How does a small protein hold on to a surface where greasy side chains lie among charges of both signs? That is the problem at this site on the Rho-GAP domain of human Rho GTPase-activating protein 25. Covering nonpolar surface generally pays, but a polar group taken away from water needs a new partner.

The target sequence is: QRLDETVAYEQKFGPHLVPILVEKCAEFILEHGRNEEGIFRLPGQDNLVKQLRDAFDAGERPSFDRDTDVHTVASLLKLYLRDLPEPVVPWSQYEGFLLCGQLTNADEAKAQQELMKQLSILPRDNYSLLSYICRFLHEIQLNCAVNKMSVDNLATVIGVNLIRSKVEDPAVIMRGTPQIQRVMTMMIRDHEVLF

Our starting minibinder, 85 residues long, is: MKERVEKLIKRLEDIYESYKRKVEREIEKNPEDEEFVDRLGNALYLARYLLDIGKAKLYRVLATGDLRYEREAKKFIRALEEIAQ

Co-folded model of the target and the binder:
């Protein structure tokens, strides 16, 4: 299901600016996973991730409890972002976001200016979700001394799910990953200025 | 066709598992070097990311019979082989 369709549908459950699955995953991880070593990098239990995804796809709203594995919830969030028919950063803006990553090496102020331009072009639902995720990841990296997930690590493991080439070629993916990391790092660190 | 595709899935998994063990051994040599451990952890995550895409394409072959996905998956096998070397 497309992001805009999901957000529109879920308005009947309240004023949700981002998908309910994303809110539930992020809230659970902030409450129970801030200090979990390797959060977002380590995999969850594949069978449980699939069960939870299927439950959300069926219109159920499963709850997470104290026994729920935070790595499984993190994996569910990543899977949701990766499985969107069009990524949070639309196909048409892929190259623009990568250019922002390239510019950080030469001129960070210019990179930030170009990134603010790219963000202003995003559809509303995409902007809201990207902003939410960046703020959420900023909160997680504050505990990096314990969870061992630096902003650069989080930028890589989440960024490849948000900013995806339409051409699923491994050479293209590997070539783009450093630029995705750079632009994602900027968005996490500077989210209050950029959004 | 099913048997061939399952062999390709197994091959992807075997390459990844071999690489994972190699990375884990390298990390054990120098576990206190946080930057080193961090770089290898990210490399292993990206290898897992490529594995997952390749397998998804192969499951798509099983579901649809569309051999374009098999050709695409073979690119991921080669990429993982290069990374694992």
């Amino acid at each position: 299901q497309r992001l805009d369709e999901t957000v529109a549908y879920e308005q009947k459950f309240g004023p949700h600016l981002v998908p309910i699955l994303v809110e539930k995953c992020a809230e659970f991880i902030l409450e129970h996973g801030r200090n979990e070593e390797g959060i977002f990098r380590l995999p969850g239990q594949d069978n449980l991730v699939k069960q939870l995804r299927d439950a959300f796809d069926a219109g159920e709203r499963p709850s997470f409890d104290r026994d729920t594995d935070v790595h499984t919830v993190a994996s569910l969030l990543k899977l949701y972002l990766r499985d969107l028919p069009e990524p949070v950063v639309p196909w048409s803006q892929y190259e623009g976001f990568l250019l922002c990553g390239q510019l950080t090496n030469a001129d960070e102020a210019k990179a930030q200016q170009e990134l603010m331009k790219q963000l202003s072009i995003l559809p509303r639902d995409n902007y809201s979700l990207l902003s939410y995720i960046c703020r959420f990841l900023h909160e997680i990296q504050l505990n990096c001394a314990v969870n061992k997930m630096s902003v650069d690590n989080l930028a890589t493991v989440i960024g490849v799910n948000l900013i995806r080439s339409k051409v699923e070629d491994p050479a293209v993916i590997m070539r783009g990953t450093p630029q995705i990391q750079r632009v994602m790092t900027m968005m996490i660190r500077d989210h209050e200025v950029l959004f | 066709m099913k048997e061939r595709v399952e062999k390709l899935i197994k091959r992807l998994e075997d390459i990844y598992e071999s690489y994972k063990r190699k990375v884990e051994r390298e990390i054990e040599k120098n576990p206190e070097d946080e930057e080193f451990v961090d770089r290898l952890g990210n490399a292993l995550y990206l290898a897992r990311y490529l594995l997952d895409i390749g397998k998804a394409k192969l499951y798509r072959v099983l579901a649809t019979g569309d051999l374009r996905y098999e050709r695409e998956a073979k690119k991921f096998i080669r990429a993982l082989e290069e990374i694992a070397q």

Binder helix 2 runs past target R41, N153, V157, V160 and R82, while helix 3 meets the region around target P170. All structures and outcomes here are model predictions, so experiments might tell a different story. Each round mutates the working design, the best so far, and is judged against it.

Would Y49D+K57Y strengthen the binder's grip? Binder Y49 rests against target R82, V160 and I173 and hydrogen-bonds to the V160 backbone, while binder K57 pairs with target E168. No, the predicted grip is far weaker. D49 forms salt bridges with target R82 and R164, and Y57 hydrogen-bonds to E168. The new charge pairs may be poor compensation for the lost ring, though this round cannot separate the mutations.

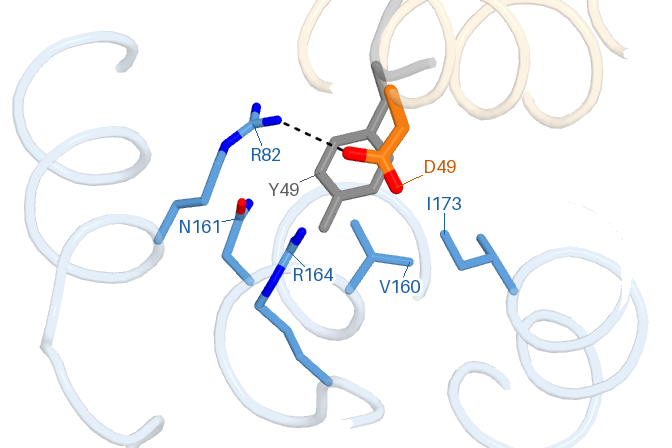
Y49D among target R82, V160, N161, R164 and I173, with the old side chain gray, the new one orange and target residues blue. Only one of the repeated predictions is pictured each time, with dashes for its possible hydrogen bonds; the description keeps to bonds found in a majority of the models.

Is Y49R, which replaces that same ring beside target V160, likely to harm binding? Yes, it is predicted to be very harmful. Arginine still touches V160 but loses the backbone hydrogen bond and the contacts with target R82 and I173. A flexible, charged chain probably cannot reproduce tyrosine's fit.

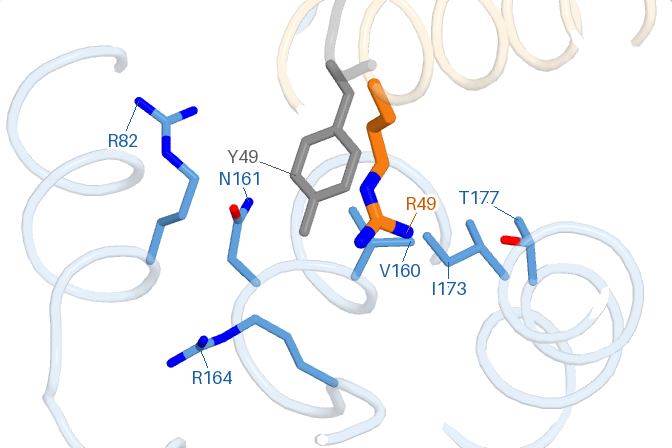
Y49R with target R82, V160, N161, R164, I173 and T177.

Binder D38 forms a salt bridge with target R41 and a hydrogen bond with target N153. Does D38N do anything to binding at all? Yes, it weakens predicted binding. Asparagine hydrogen-bonds to both partners and to the backbone of target K148, but it is uncharged. A negative charge here may be worth more than additional hydrogen bonds.

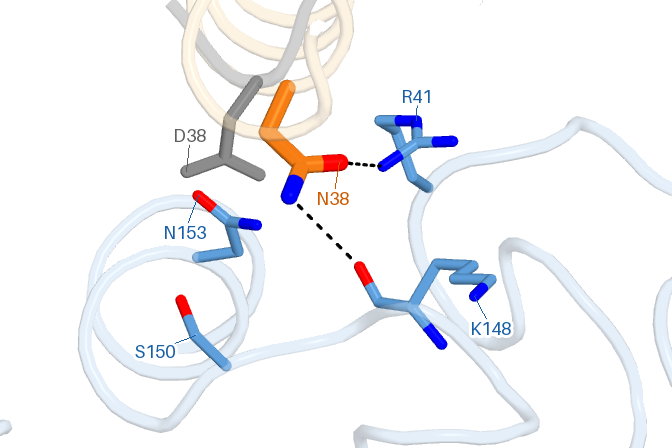
D38N beside target R41, K148, S150 and N153.

What is the consequence of K57Y alone, which gives up the salt bridge to target E168? Computed binding is essentially unaltered, and we keep the starting design. Tyrosine hydrogen-bonds to E168, apparently an adequate substitute. This points to Y49D as the source of the large loss in the first round.

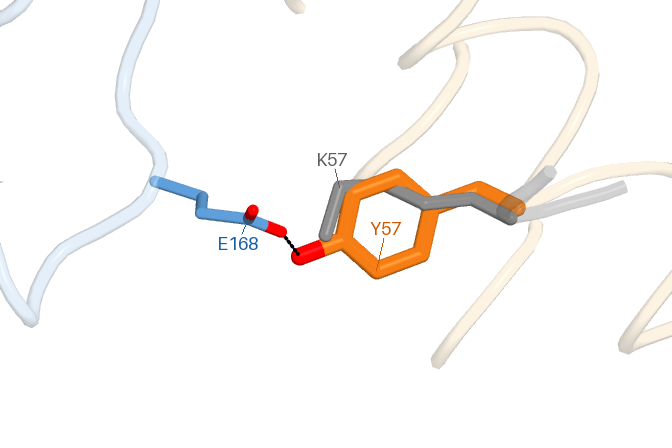
K57Y facing target E168.

Binder R48 makes a salt bridge with target D46. Would R48N tighten the grip? No, modelled binding stays roughly where it was. Asparagine finds no lasting partner on the target, so the bridge seems to contribute little, as is common when water competes for both charges.

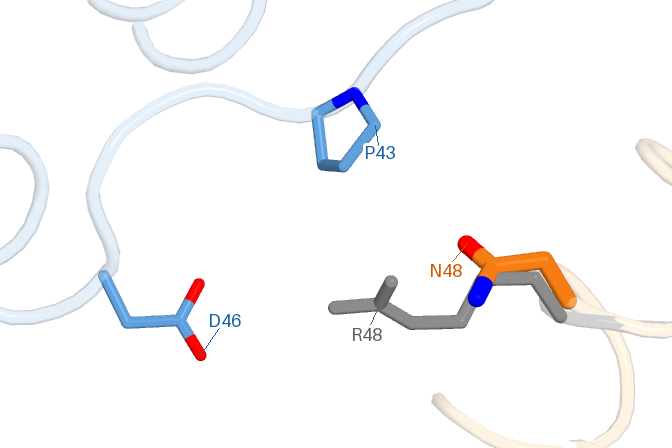
R48N near target P43 and D46.

Binder G41 only grazes target R41, and binder I83 only grazes target M174. Is G41L+I83V likely to be harmful? No, it is predicted to be beneficial, and both mutations enter the working design. Leucine now lies against target R41, while V83 remains marginal. Leucine offers more packing surface and favors a helix more than glycine does, which might explain the gain, but neither mutation is tested alone.

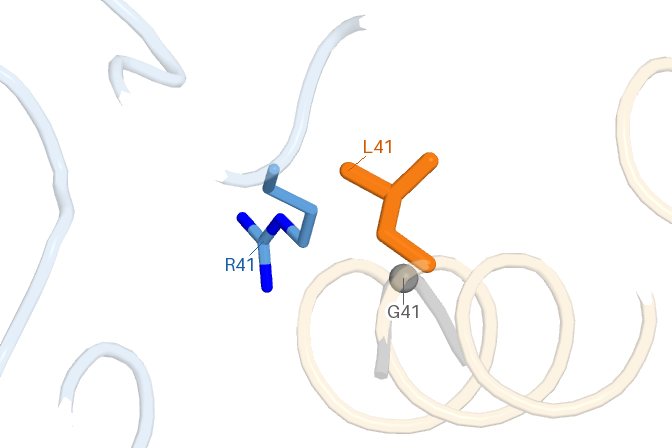
Binder G41L next to target R41.

Does I53N do anything, given that binder I53 merely brushes target E168 and I173? Yes, it weakens computed binding. Asparagine makes no stable target contact, and on helix 3, K75 loses its bridge to target D169 and F76 its contact with target E168. A nonpolar residue at 53 may help hold its neighbors in place.

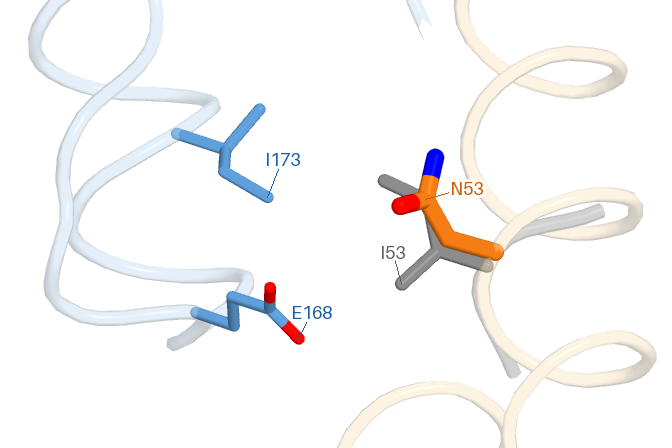
I53N near target E168 and I173.

What follows from D38W, which puts a large ring where aspartate engages target R41 and N153? Predicted binding is greatly reduced. Tryptophan leans on both residues without the old polar bonds. Binder N42 also loses its hydrogen bonds to them, and binder L41 its packing, suggesting that the bulk disrupts the whole cluster.

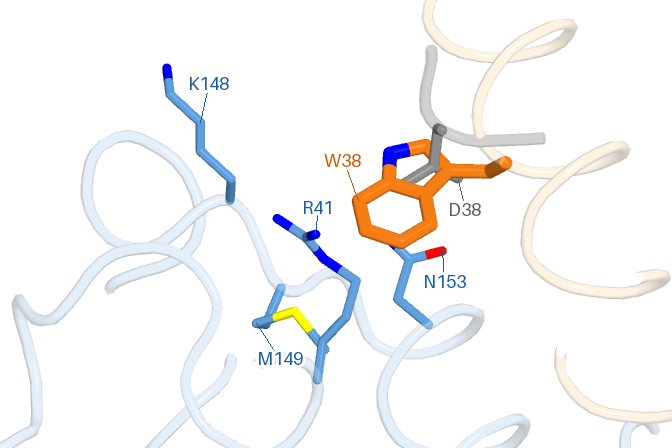
D38W among target R41, K148, M149 and N153.

Binder L41 lies against the positively charged target R41. Would L41E strengthen the grip? No, the modelled grip weakens. Glutamate keeps the contact and adds a salt bridge, but binder D38, N42 and Y45 all lose interactions with that arginine. The new acid probably competes for a partner that is already well served.

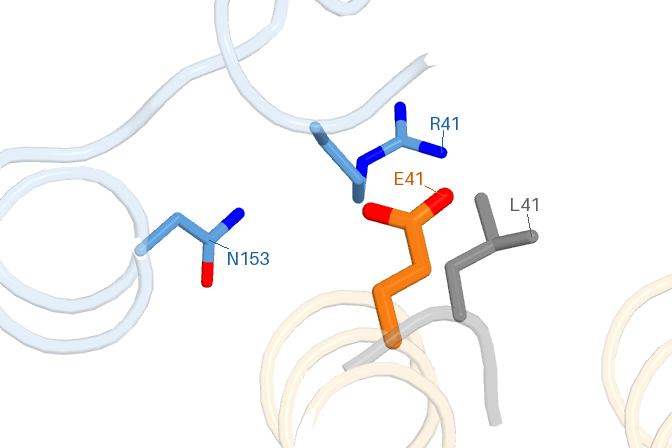
Binder L41E with target R41 and N153.

Binder K75 pairs with target D169 and rests on target P170. Is K75L likely to hurt? No, it is predicted to be neutral, and it is not kept. Leucine retains the proline contact without the salt bridge, so that charge pair appears dispensable.

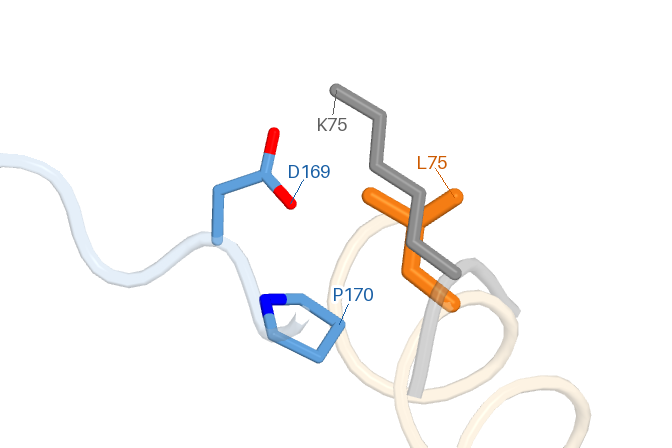
K75L beside target D169 and P170.

With leucine now at binder position 41, D38 still engages target R41 and N153. Does D38N have any effect in this setting? Yes, it slightly weakens predicted binding. Asparagine keeps only the hydrogen bond to N153. The penalty is milder than before, but again suggests a preference for the charge.

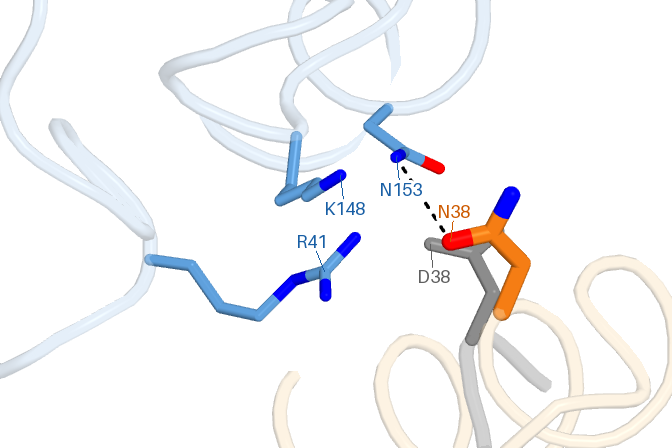
D38N with target R41, K148 and N153.

Binder A47 has no lasting contact with the target. What does A47M mean for binding? Computed binding is enhanced, and the mutation joins the working design. Methionine makes no steady contact either, yet binder L46 regains target T156 and binder L50 regains target I173. Perhaps it adjusts how helix 2 sits, although the contacts do not reveal how.

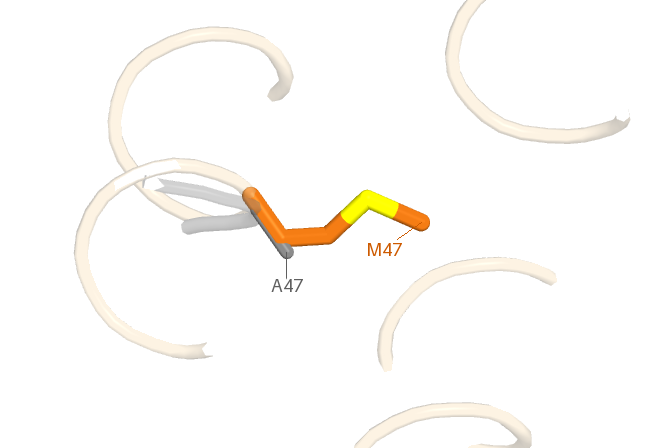
A47M, with no target residue close enough to be drawn.

Would L41Y+R48K improve the grip, replacing the leucine against target R41 and the arginine paired with target D46? No, the predicted grip is slightly weaker. Tyrosine touches and hydrogen-bonds to target R41, while lysine has no stable partner. Binder D38 and N42 lose their bonds to target R41, a plausible cost that we cannot assign to either mutation from this round.

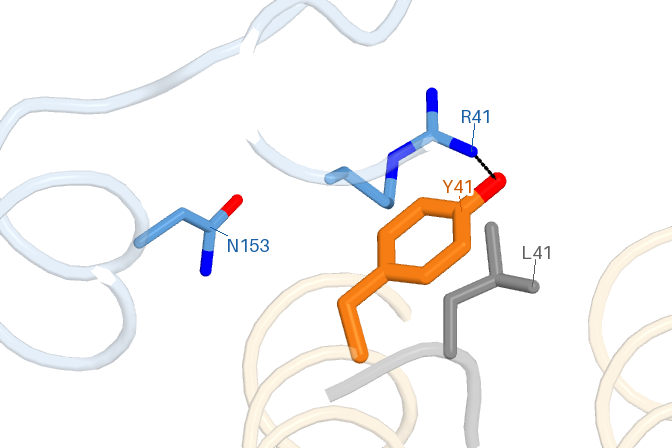
Binder L41Y beside target R41 and N153.

In the current working design, binder I53 touches target R82. Is I53V likely to be harmful? No, the prediction is neutral, and isoleucine stays. Valine only skims target E168, and binder F76 loses its contact there, as it did with I53N. Since valine is tolerated and asparagine is not, nonpolar character probably matters more than that contact.

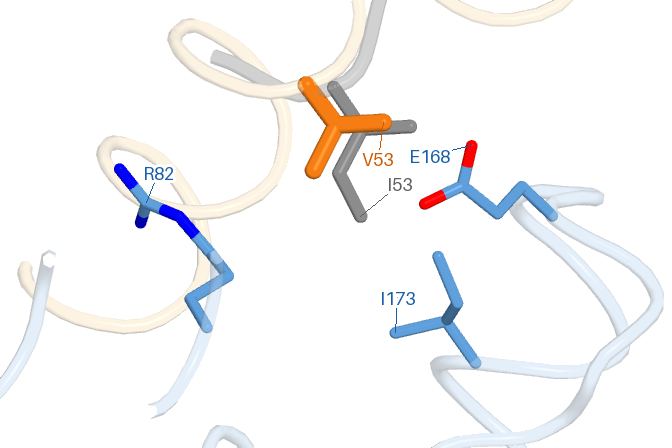
I53V with target R82, E168 and I173.

Does K75R change anything, where lysine meets target D169 and P170? Not really, it is neutral in the model and is left behind. Arginine preserves both the salt bridge and the packing, so it seems to offer nothing new.

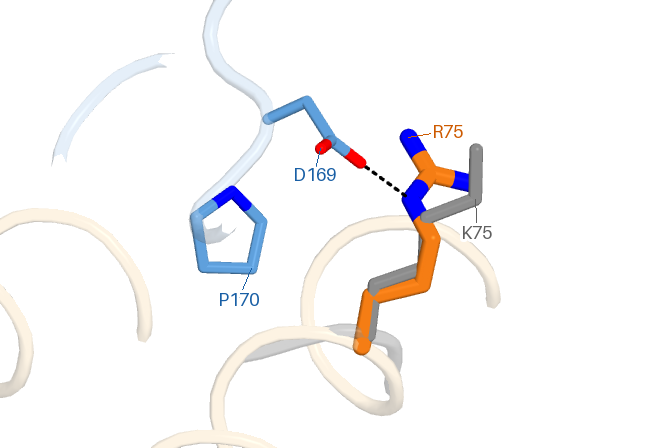
K75R next to target D169 and P170.

Binder Y49 still lies on target V160 and hydrogen-bonds to its backbone. What is the consequence of Y49E? Predicted binding is sharply reduced. Glutamate touches target I173 but loses both interactions with V160, and binder D38 loses its bonds to target R41 and N153. Charges of either sign have now fared badly here, probably because they cannot pair a ring's packing with a well-placed hydroxyl.

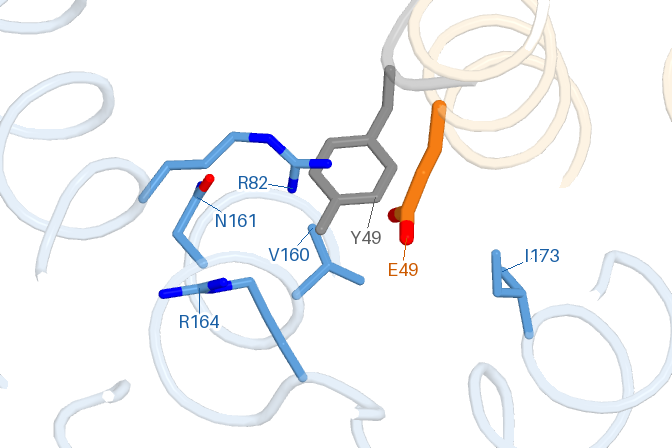
Y49E among target R82, V160, N161, R164 and I173.

Would L41Y alone grip better than the leucine resting on target R41? No, modelled binding slips slightly. Tyrosine keeps the packing, but binder D38 and N42 again lose their bonds to that arginine, and D38 ends up near the like charge of target D152. The ring may crowd the cluster, and it suffices to explain the small loss with L41Y+R48K.

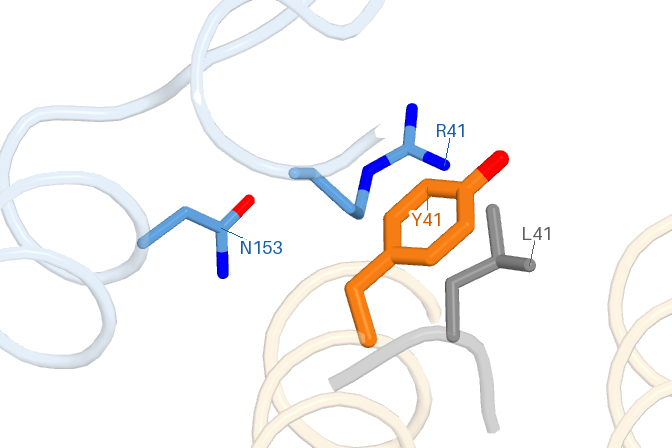
The single mutation L41Y with target R41 and N153.

Binder A79 sits against target P170. Is A79S likely to do harm? No, it is predicted to help, and we carry it forward. Serine keeps the proline contact and hydrogen-bonds to target D169. Binder L80 and V83 now reach P170 and binder L46 reaches target M174, while K75 lets go of the target and F76 leaves target I173. The small hydroxyl seems to let helix 3 settle differently.

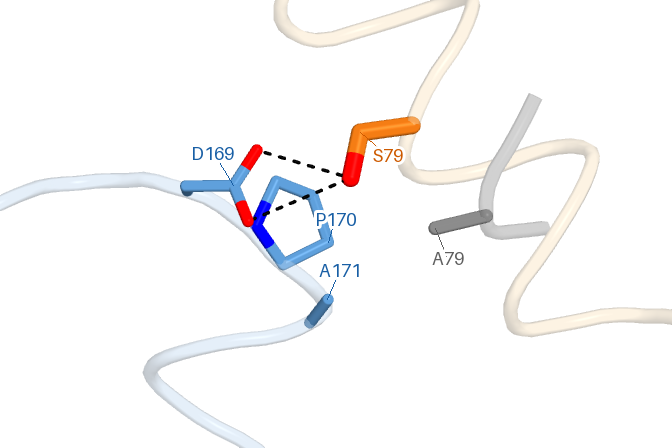
A79S beside target D169, P170 and A171.

The best design overall carries G41L+A47M+A79S+I83V. Its predicted binding is far better than that of the start, and its interface is modelled with confidence.

Its sequence is: MKERVEKLIKRLEDIYESYKRKVEREIEKNPEDEEFVDRLLNALYLMRYLLDIGKAKLYRVLATGDLRYEREAKKFIRSLEEVAQ

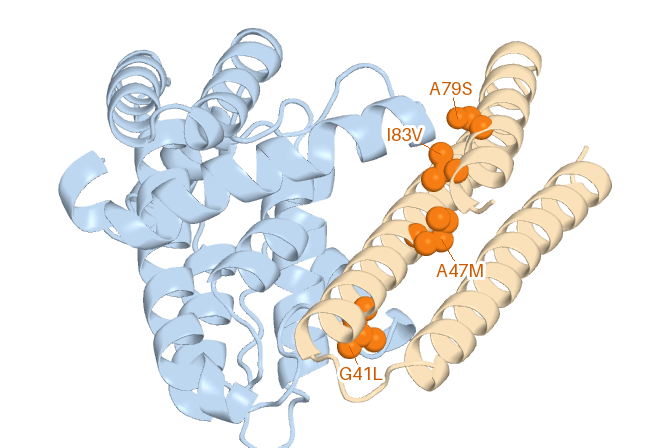
The final complex, with the target pale blue, the binder pale orange and side chains that differ from the start as orange spheres.

So what does this target want from a binder? Around target R41 and N153, the predictions favor a compact cluster: aspartate at binder 38, hydrogen bonds from N42, and packing from Y45 and L41. Leucine does better at 41 than glutamate and slightly better than tyrosine, though its gain over glycine is seen only together with I83V. Farther along helix 2, they strongly favor tyrosine over charged residues at 49, against target V160, while binder L46 and L50 cover the nonpolar patch around target I173 and M174.

On helix 3, the favored arrangement surrounds target P170 with binder F76, L80 and V83, with serine at 79 bonding to target D169. Supporting positions count too: the predictions prefer methionine to alanine at binder 47, and a nonpolar side chain at 53. The salt bridges from binder 48, 57 and 75 can each be given up at little computed cost.

The changes to avoid, on these predictions, are a charge at 49, a neutral amide or bulky ring at 38, a competing acid at 41 and a polar amide at 53. Judge any new salt bridge by what it displaces as well as by what it adds.